A leucine on one strand of the norphogenetic protein from Alphaproteobacteria sits at the heart of this binding site, in a hydrophobic patch bordered by charged loops. A 67-residue minibinder is modelled against it.

Target sequence: MIVASGPSAGGVPIEMARGRAKVIAINNSWELAPWADILFACDAKWWDRHQGCPDFEGLKLCIEKPACKRWGVGHVTCMKPDDRFFHEPKGTVGWGGNSGFHCLNLGVQFGVKRILLVGYDMHIKNGLHWHGSHLSGLNNPTAGNAERWRKSLDAAHKEIAKTGVEVLNCSPISALQKYPKAVFEDVI

Starting binder: MSEEERRYRVTLRGAKGEVGELRFVKVGNRVRLESADEEAKKLSSPRRLRTYKEILRDFPEFFEEIE

Co-folded model of the target and the binder:
Amino acid sequence: MIVASGPSAGGVPIEMARGRAKVIAINNSWELAPWADILFACDAKWWDRHQGCPDFEGLKLCIEKPACKRWGVGHVTCMKPDDRFFHEPKGTVGWGGNSGFHCLNLGVQFGVKRILLVGYDMHIKNGLHWHGSHLSGLNNPTAGNAERWRKSLDAAHKEIAKTGVEVLNCSPISALQKYPKAVFEDVI
Amino acid sequence: MSEEERRYRVTLRGAKGEVGELRFVKVGNRVRLESADEEAKKLSSPRRLRTYKEILRDFPEFFEEIE
Repeated sequence: MIVASGPSAGGVPIEMARGRAKVIAINNSWELAPWADILFACDAKWWDRHQGCPDFEGLKLCIEKPACKRWGVGHVTCMKPDDRFFHEPKGTVGWGGNSGFHCLNLGVQFGVKRILLVGYDMHIKNGLHWHGSHLSGLNNPTAGNAERWRKSLDAAHKEIAKTGVEVLNCSPISALQKYPKAVFEDVI
Repeated sequence: MSEEERRYRVTLRGAKGEVGELRFVKVGNRVRLESADEEAKKLSSPRRLRTYKEILRDFPEFFEEIE
């Protein structure tokens, strides 16, 4: 399961995944799943603002090497600005413009049979994130950014289909078009 | 043909500023905990250690390698 920061994430009973699925939490969504296996935040400013997120006990990952060194966080290679979905080498991901894309790319590389998406709303019509706006000095999404993210995520579905990995969109509200919607409680 | 031992460090930080260190040894596809200092023992659960071993087996580049 991958828990992104979309506003609908707060309405999903994601604690049901505890003991049933491996969990990646993105940015502040670790507060919804503090027991997650992985916390991914791509921006160095996020890690600096949160002082390395000491309350999170899982594996911490970032794409920016200076922040990785400063906080003892694991490094993921990101092929910025390449939006391709990378199957190899393991630990290398495409850009896609967002951490939801990075984590979906990683999730497929883990070789799991199925991925559940939560908080992949990919629009800002009714809010930015379930926790509100990012802190000062962080980028807040715009409608143009959300559409850019939707396009990159939807474009990846063909590459993912080649692997046989099933991706289910358990986000109650989502602009994603290429991933089958499912009710989280029914598929967990 | 002997398999080389590769060692990895994980720094654990507690909410009160505690700092602990885990060390792992990887030999081929096998990973074991080599050592944990006293703070790392307090900051770790059996489930966390199992998760780190699993990820280190397949994604060693996420971890700091040490000599």

All structures and effects on binding described here come from computational prediction, not laboratory measurement.

Initially, Tyr52 and Ile55 on the binder's second helix and Phe63 in the following loop gather around that leucine, the target's Leu59. Each mutant is compared with the baseline, the best design so far.

Isoleucine in place of Thr51, on the second helix, is predicted to strengthen binding. It keeps threonine's contact with target Asp37 and also reaches Gly58. The extra nonpolar packing may outweigh the loss of a nearby hydrogen bond from binder Tyr52 to the Gly58 backbone. This mutant becomes the baseline.

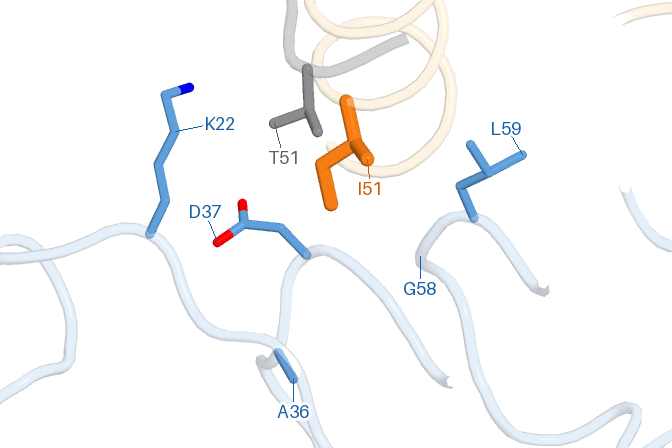
Isoleucine (orange) in place of Thr51 (gray), with target residues including Asp37 and Gly58 in blue. Each close-up shows one of several predicted models, with close polar atoms joined by dashes; some don't hold up in repeat predictions, and the text doesn't count them.

With isoleucine in place of Phe63, the predicted effect is strongly negative. Phenylalanine rests against target Leu59, whereas the mutant cannot be placed reliably on the target. A smaller, branched side chain probably cannot reproduce the ring's fit.

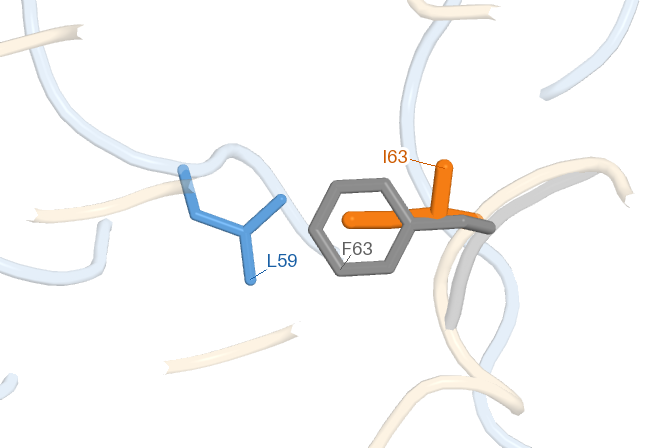
Isoleucine in place of Phe63, beside target Leu59.

Glutamate in place of Arg47 and isoleucine in place of Tyr52 are together predicted to destabilize the complex severely. In the baseline, the arginine hydrogen-bonds to the target backbone at Trp35 and Ala36 and pairs with Glu57, while the tyrosine touches Leu59. No dependable arrangement emerges for the mutant. Repulsion between glutamates or loss of the ring could be responsible.

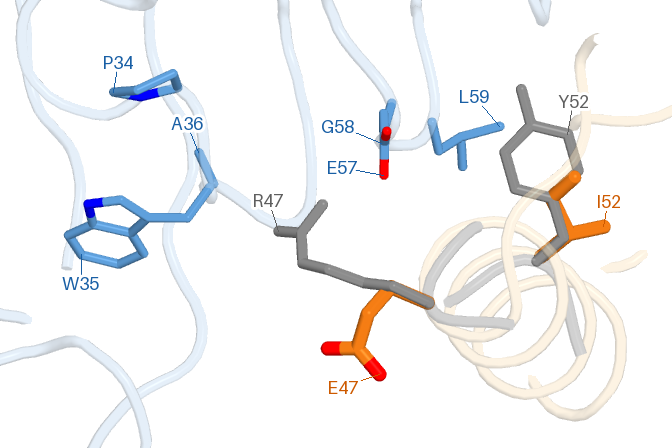
Glutamate in place of Arg47 and isoleucine in place of Tyr52, near target Trp35, Glu57 and Leu59.

On the binder's first strand, glutamine in place of Thr11 plus glutamate in place of Arg13 is predicted to weaken binding greatly. Position 11 still grazes target Gly72 and position 13 still lies against Trp71, so the contacts do not explain the decline.

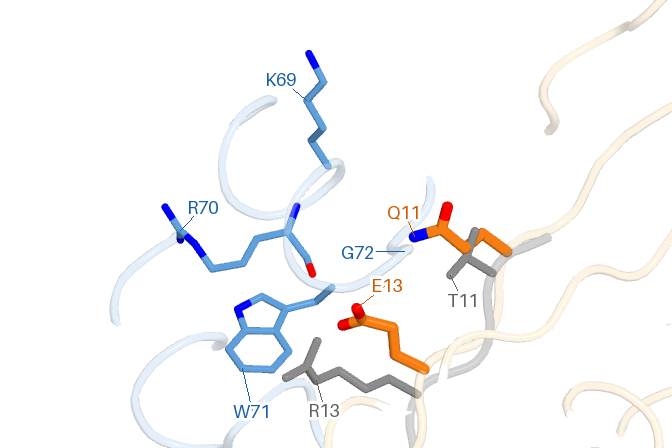
Glutamine in place of Thr11 and glutamate in place of Arg13, by target Trp71 and Gly72.

Valine in place of Arg13, with histidine in place of the binder's loop residue Phe59, is predicted to improve binding. Valine offers target Trp71 a compact nonpolar partner. Histidine retains phenylalanine's contact with target Phe110 but gives up Lys90 and Gln109. Elsewhere, binder Tyr52 regains its hydrogen bond and Phe62 loses touch with target Gly91. Both substitutions carry forward, though this mutant cannot separate their contributions.

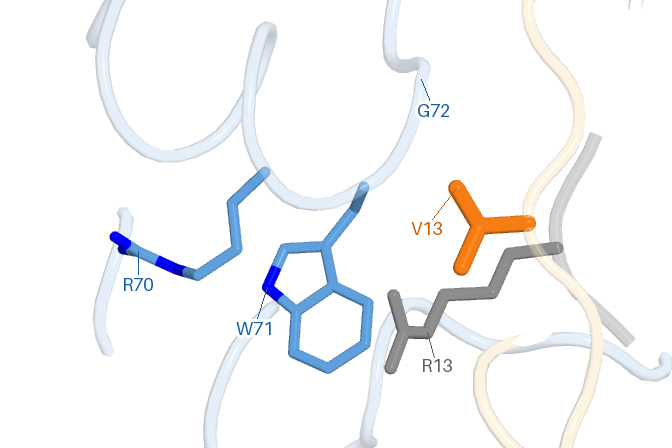
Valine in place of Arg13, alongside target Arg70, Trp71 and Gly72.

Serine in place of Thr11 and glutamine in place of Tyr52 are predicted to impair binding sharply. Serine brushes target Gly72 as threonine does, but glutamine loses tyrosine's hydrogen bond and its packing against Gly58 and Leu59. Binder Ile51 also leaves target Asp37, although Arg48 gains a backbone hydrogen bond. The missing ring seems the likelier cause.

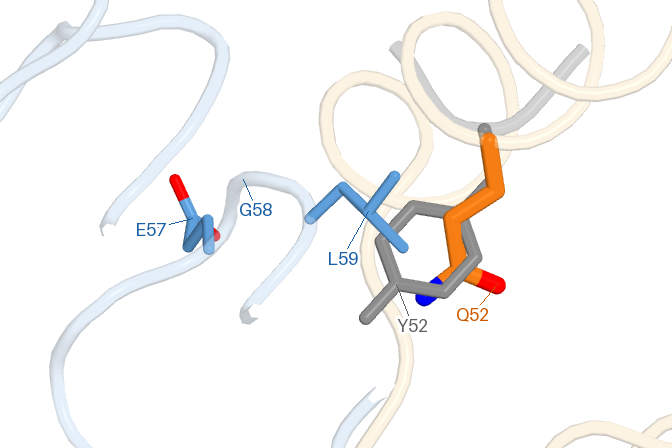
Glutamine in place of Tyr52, with target Glu57, Gly58 and Leu59.

A large negative effect is predicted for isoleucine in place of Arg47 combined with histidine in place of Ile55. The mutant has no convincing docked position. It removes the salt bridge to target Glu57 and puts a polar ring where isoleucine meets the target's hydrophobic Ile38 and Leu59; either change might contribute.

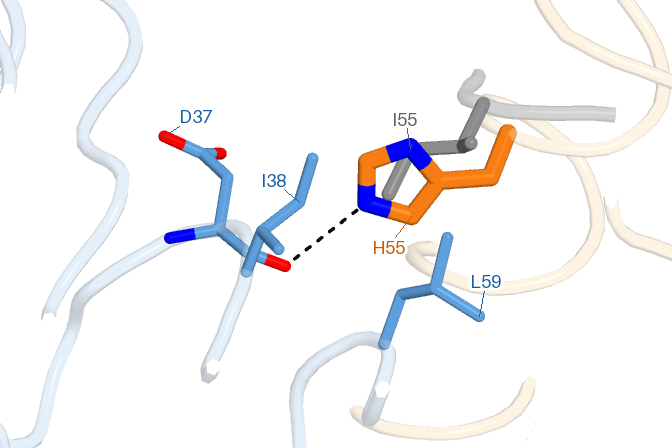
Histidine in place of Ile55, near target Ile38 and Leu59.

Phenylalanine in place of Val13, paired with serine in place of Tyr52, is predicted to weaken binding drastically. The binder's placement becomes uncertain. Serine is probably too short to cover target Gly58 and Leu59 as tyrosine does, and phenylalanine may crowd Trp71.

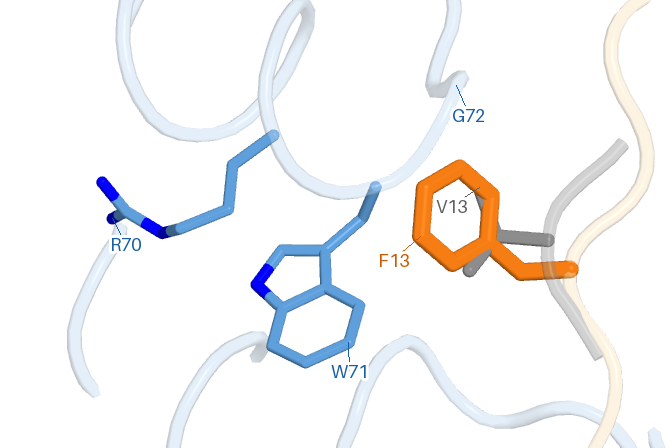
Phenylalanine in place of Val13, next to target Trp71.

Tyrosine in place of Ile51 and leucine in place of Phe63 are predicted to destabilize the complex greatly. No trustworthy bound structure results. Tyrosine may be too bulky for isoleucine's spot against target Asp37 and Gly58, while Leu59 again loses a phenylalanine partner.

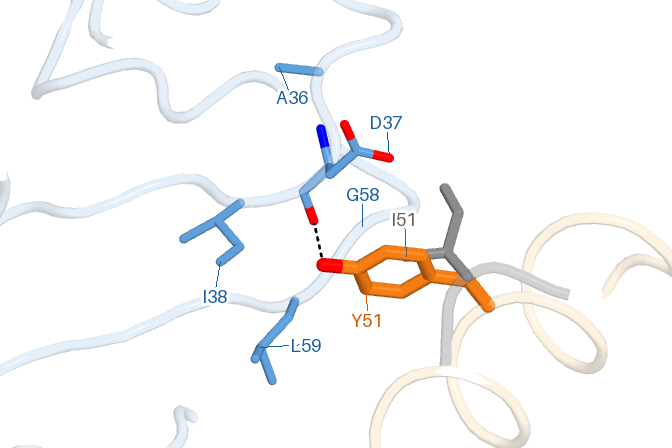
Tyrosine in place of Ile51, by target Asp37, Gly58 and Leu59.

The predicted effect is strongly negative for glutamine in place of Arg48, arginine in place of Glu54 and histidine in place of Glu61. Glutamine stays against target Glu57 but loses arginine's hydrogen bonds to the Phe56 and Glu57 backbone. Position 54 switches its salt bridge from target Lys22 to Asp37, and position 61 keeps Lys90 but loses Gly91. Binder Tyr52 also lets go of target Gly58. No single substitution can take the blame.

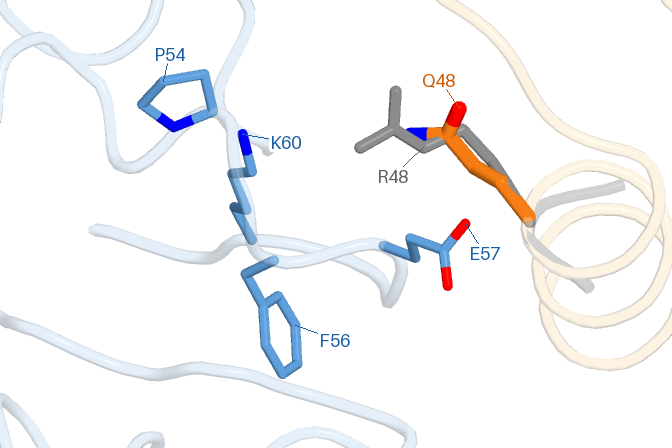
Glutamine in place of Arg48, with target Phe56, Glu57 and Lys60.

Lysine in place of Ala15, valine in place of Arg47 and histidine in place of Tyr52 are jointly predicted to stabilize the complex. Lysine, in a loop, keeps alanine's contact with target Pro54 and adds a salt bridge to Asp55. Valine still touches target Glu57, giving up the salt bridge and the Trp35 contacts but also removing a positive charge near target Arg18. Histidine preserves ring packing against Gly58 and Leu59 without tyrosine's hydrogen bond, and binder Arg48 moves a backbone hydrogen bond from target Glu57 to Pro54. Better charge matching may explain the gain, and all three substitutions enter the baseline.

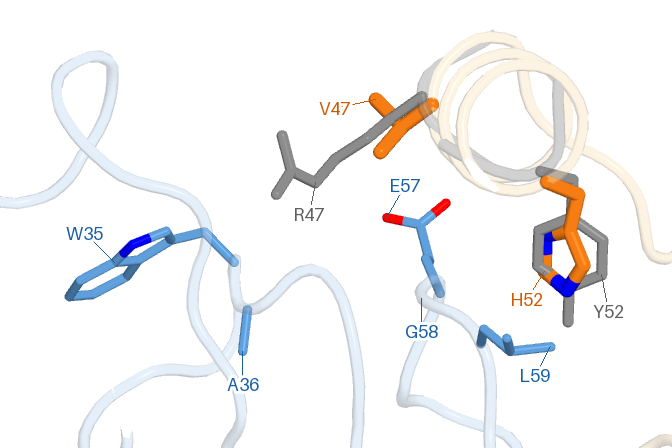
Histidine in place of Tyr52 and valine in place of Arg47, near target Glu57, Gly58 and Leu59.

Putting arginine back in place of Val13 is predicted to impair binding. It keeps the contact with target Trp71 and even adds a hydrogen bond to the Arg70 backbone. This isolates valine as the preferred residue of the two, perhaps because a flexible, charged chain is costly to immobilize here.

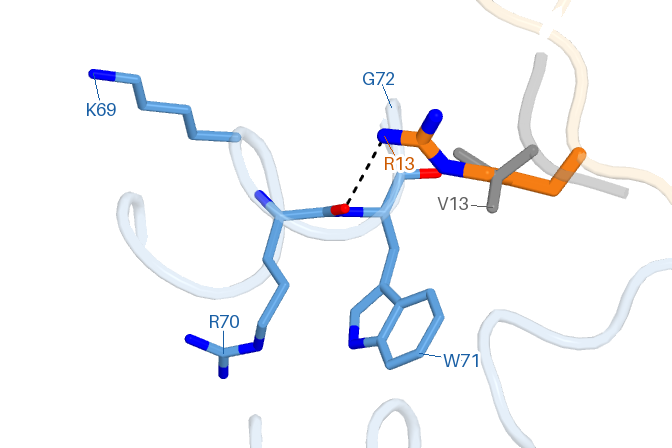
Arginine in place of Val13, beside target Arg70 and Trp71.

Tyrosine in place of Phe62, in the loop after the second helix, is predicted to weaken binding severely. Phenylalanine nestles among target Leu59, Leu61, Val76, Leu106 and Phe110. With tyrosine, the binder shifts and this residue finds no lasting contact, suggesting that the hydrophobic pocket cannot accommodate a hydroxyl.

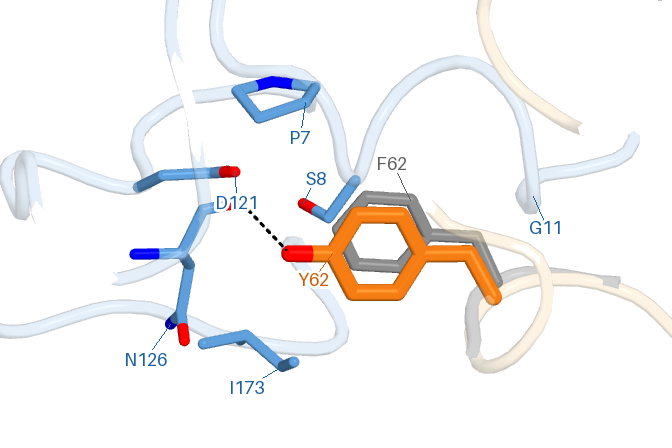
Tyrosine in place of Phe62, with the binders overlaid near target Pro7, Asp121 and Ile173.

Threonine in place of Arg48 has a large negative predicted effect. Arginine hydrogen-bonds to the target backbone at Pro54 and Phe56 and lies along Glu57, which threonine only skims. Those interactions appear to be worth more than relief from the like charge of target Lys60.

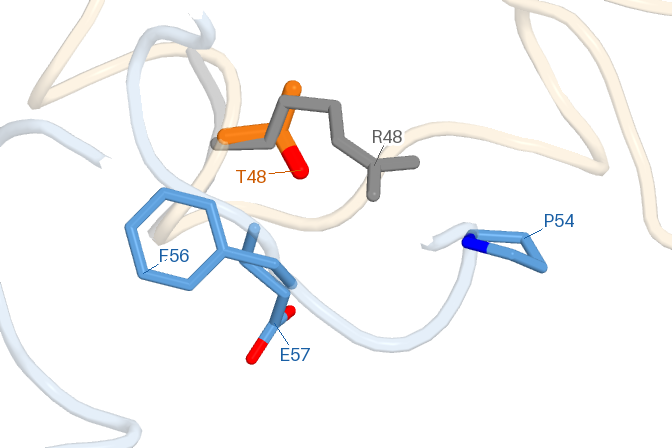
Threonine in place of Arg48, with target Pro54, Phe56 and Glu57.

Glutamine in place of Glu39, on the first helix, leaves predicted binding essentially unchanged. Neither side chain consistently reaches the target, and the baseline keeps glutamate.

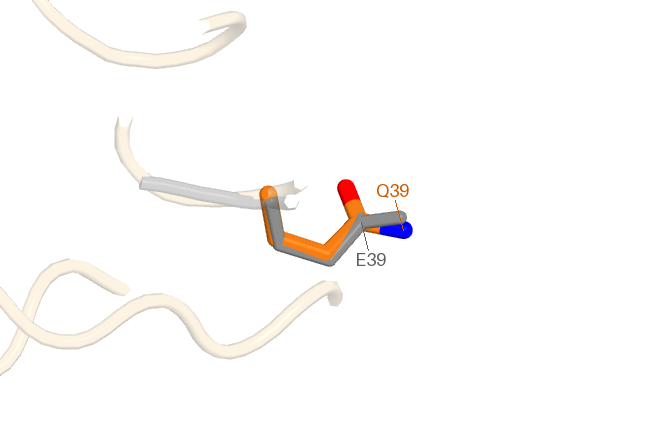
Glutamine in place of Glu39, with no target residue close enough to show.

Isoleucine in place of Val13 with methionine in place of Phe63 is predicted to impair binding greatly. The original residues meet target Trp71 and Leu59 respectively, but the mutant settles into no reliable position. Every mutant lacking Phe63 behaves this way, suggesting that hydrophobicity alone is insufficient there.

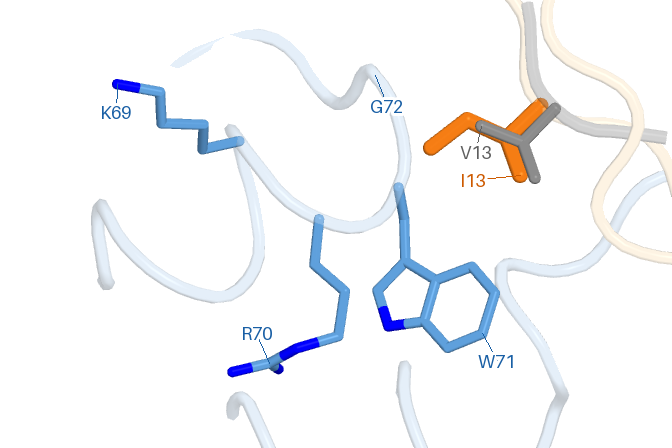
Isoleucine in place of Val13, overlaid on the baseline beside target Trp71.

Tryptophan in place of Val13, isoleucine in place of His59 and tyrosine in place of Glu61 are predicted to destabilize the complex sharply. The baseline residues touch target Trp71, Phe110, and Lys90 with Gly91, respectively. Added bulk may interfere, but without a credible bound structure the cause remains unresolved.

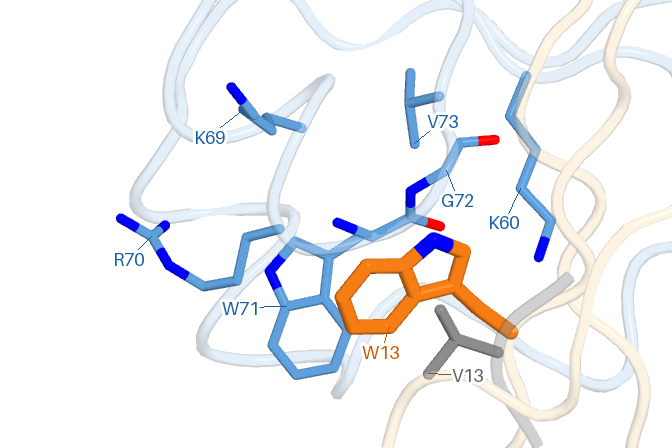
Tryptophan in place of Val13, overlaid on the baseline near target Arg70 and Trp71.

Arginine in place of Glu61 is predicted to weaken binding. It keeps the contacts with target Lys90 and Gly91 and adds a hydrogen bond to the Lys90 backbone, while binder Phe62 also reaches Gly91. These gains do not explain the result, though a positive charge beside lysine may be unfavorable.

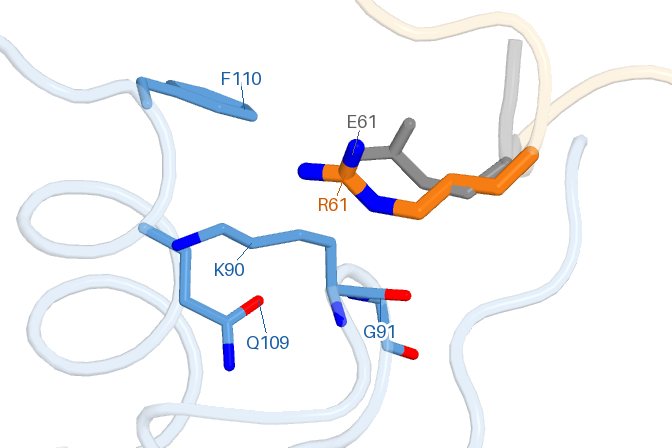
Arginine in place of Glu61, by target Lys90 and Gly91.

The best design overall carries Val13, Lys15, Val47, Ile51, His52 and His59, which together are predicted to strengthen binding greatly over the start.

Final binder: MSEEERRYRVTLVGKKGEVGELRFVKVGNRVRLESADEEAKKLSSPVRLRIHKEILRDHPEFFEEIE

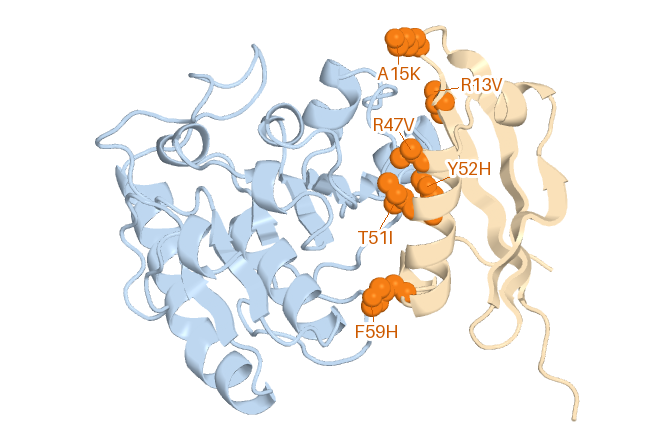
The whole final complex, with the target pale blue, the binder pale orange and side chains that differ from the start as orange spheres.

For this target, the predictions favor a hydrophobic center: binder Phe62 in the pocket, Phe63 and Ile55 against target Leu59, and a ring such as histidine or tyrosine at position 52. Binder Arg48 supplies the reach and hydrogen bond donors for the neighboring target backbone. Single substitutions support Phe62, Phe63 and Arg48 most clearly.

Around that center, the predictions favor isoleucine at 51 and compact valine at 13. The best design also matches charges, with binder Lys15, Glu54 and Glu61 near target Asp55, Lys22 and Lys90, respectively. The changes to avoid are a hydroxyl on the ring at 62, ring loss at 63 and probably 52, a short side chain at 48, and arginine at 13 or 61, even where it adds a hydrogen bond.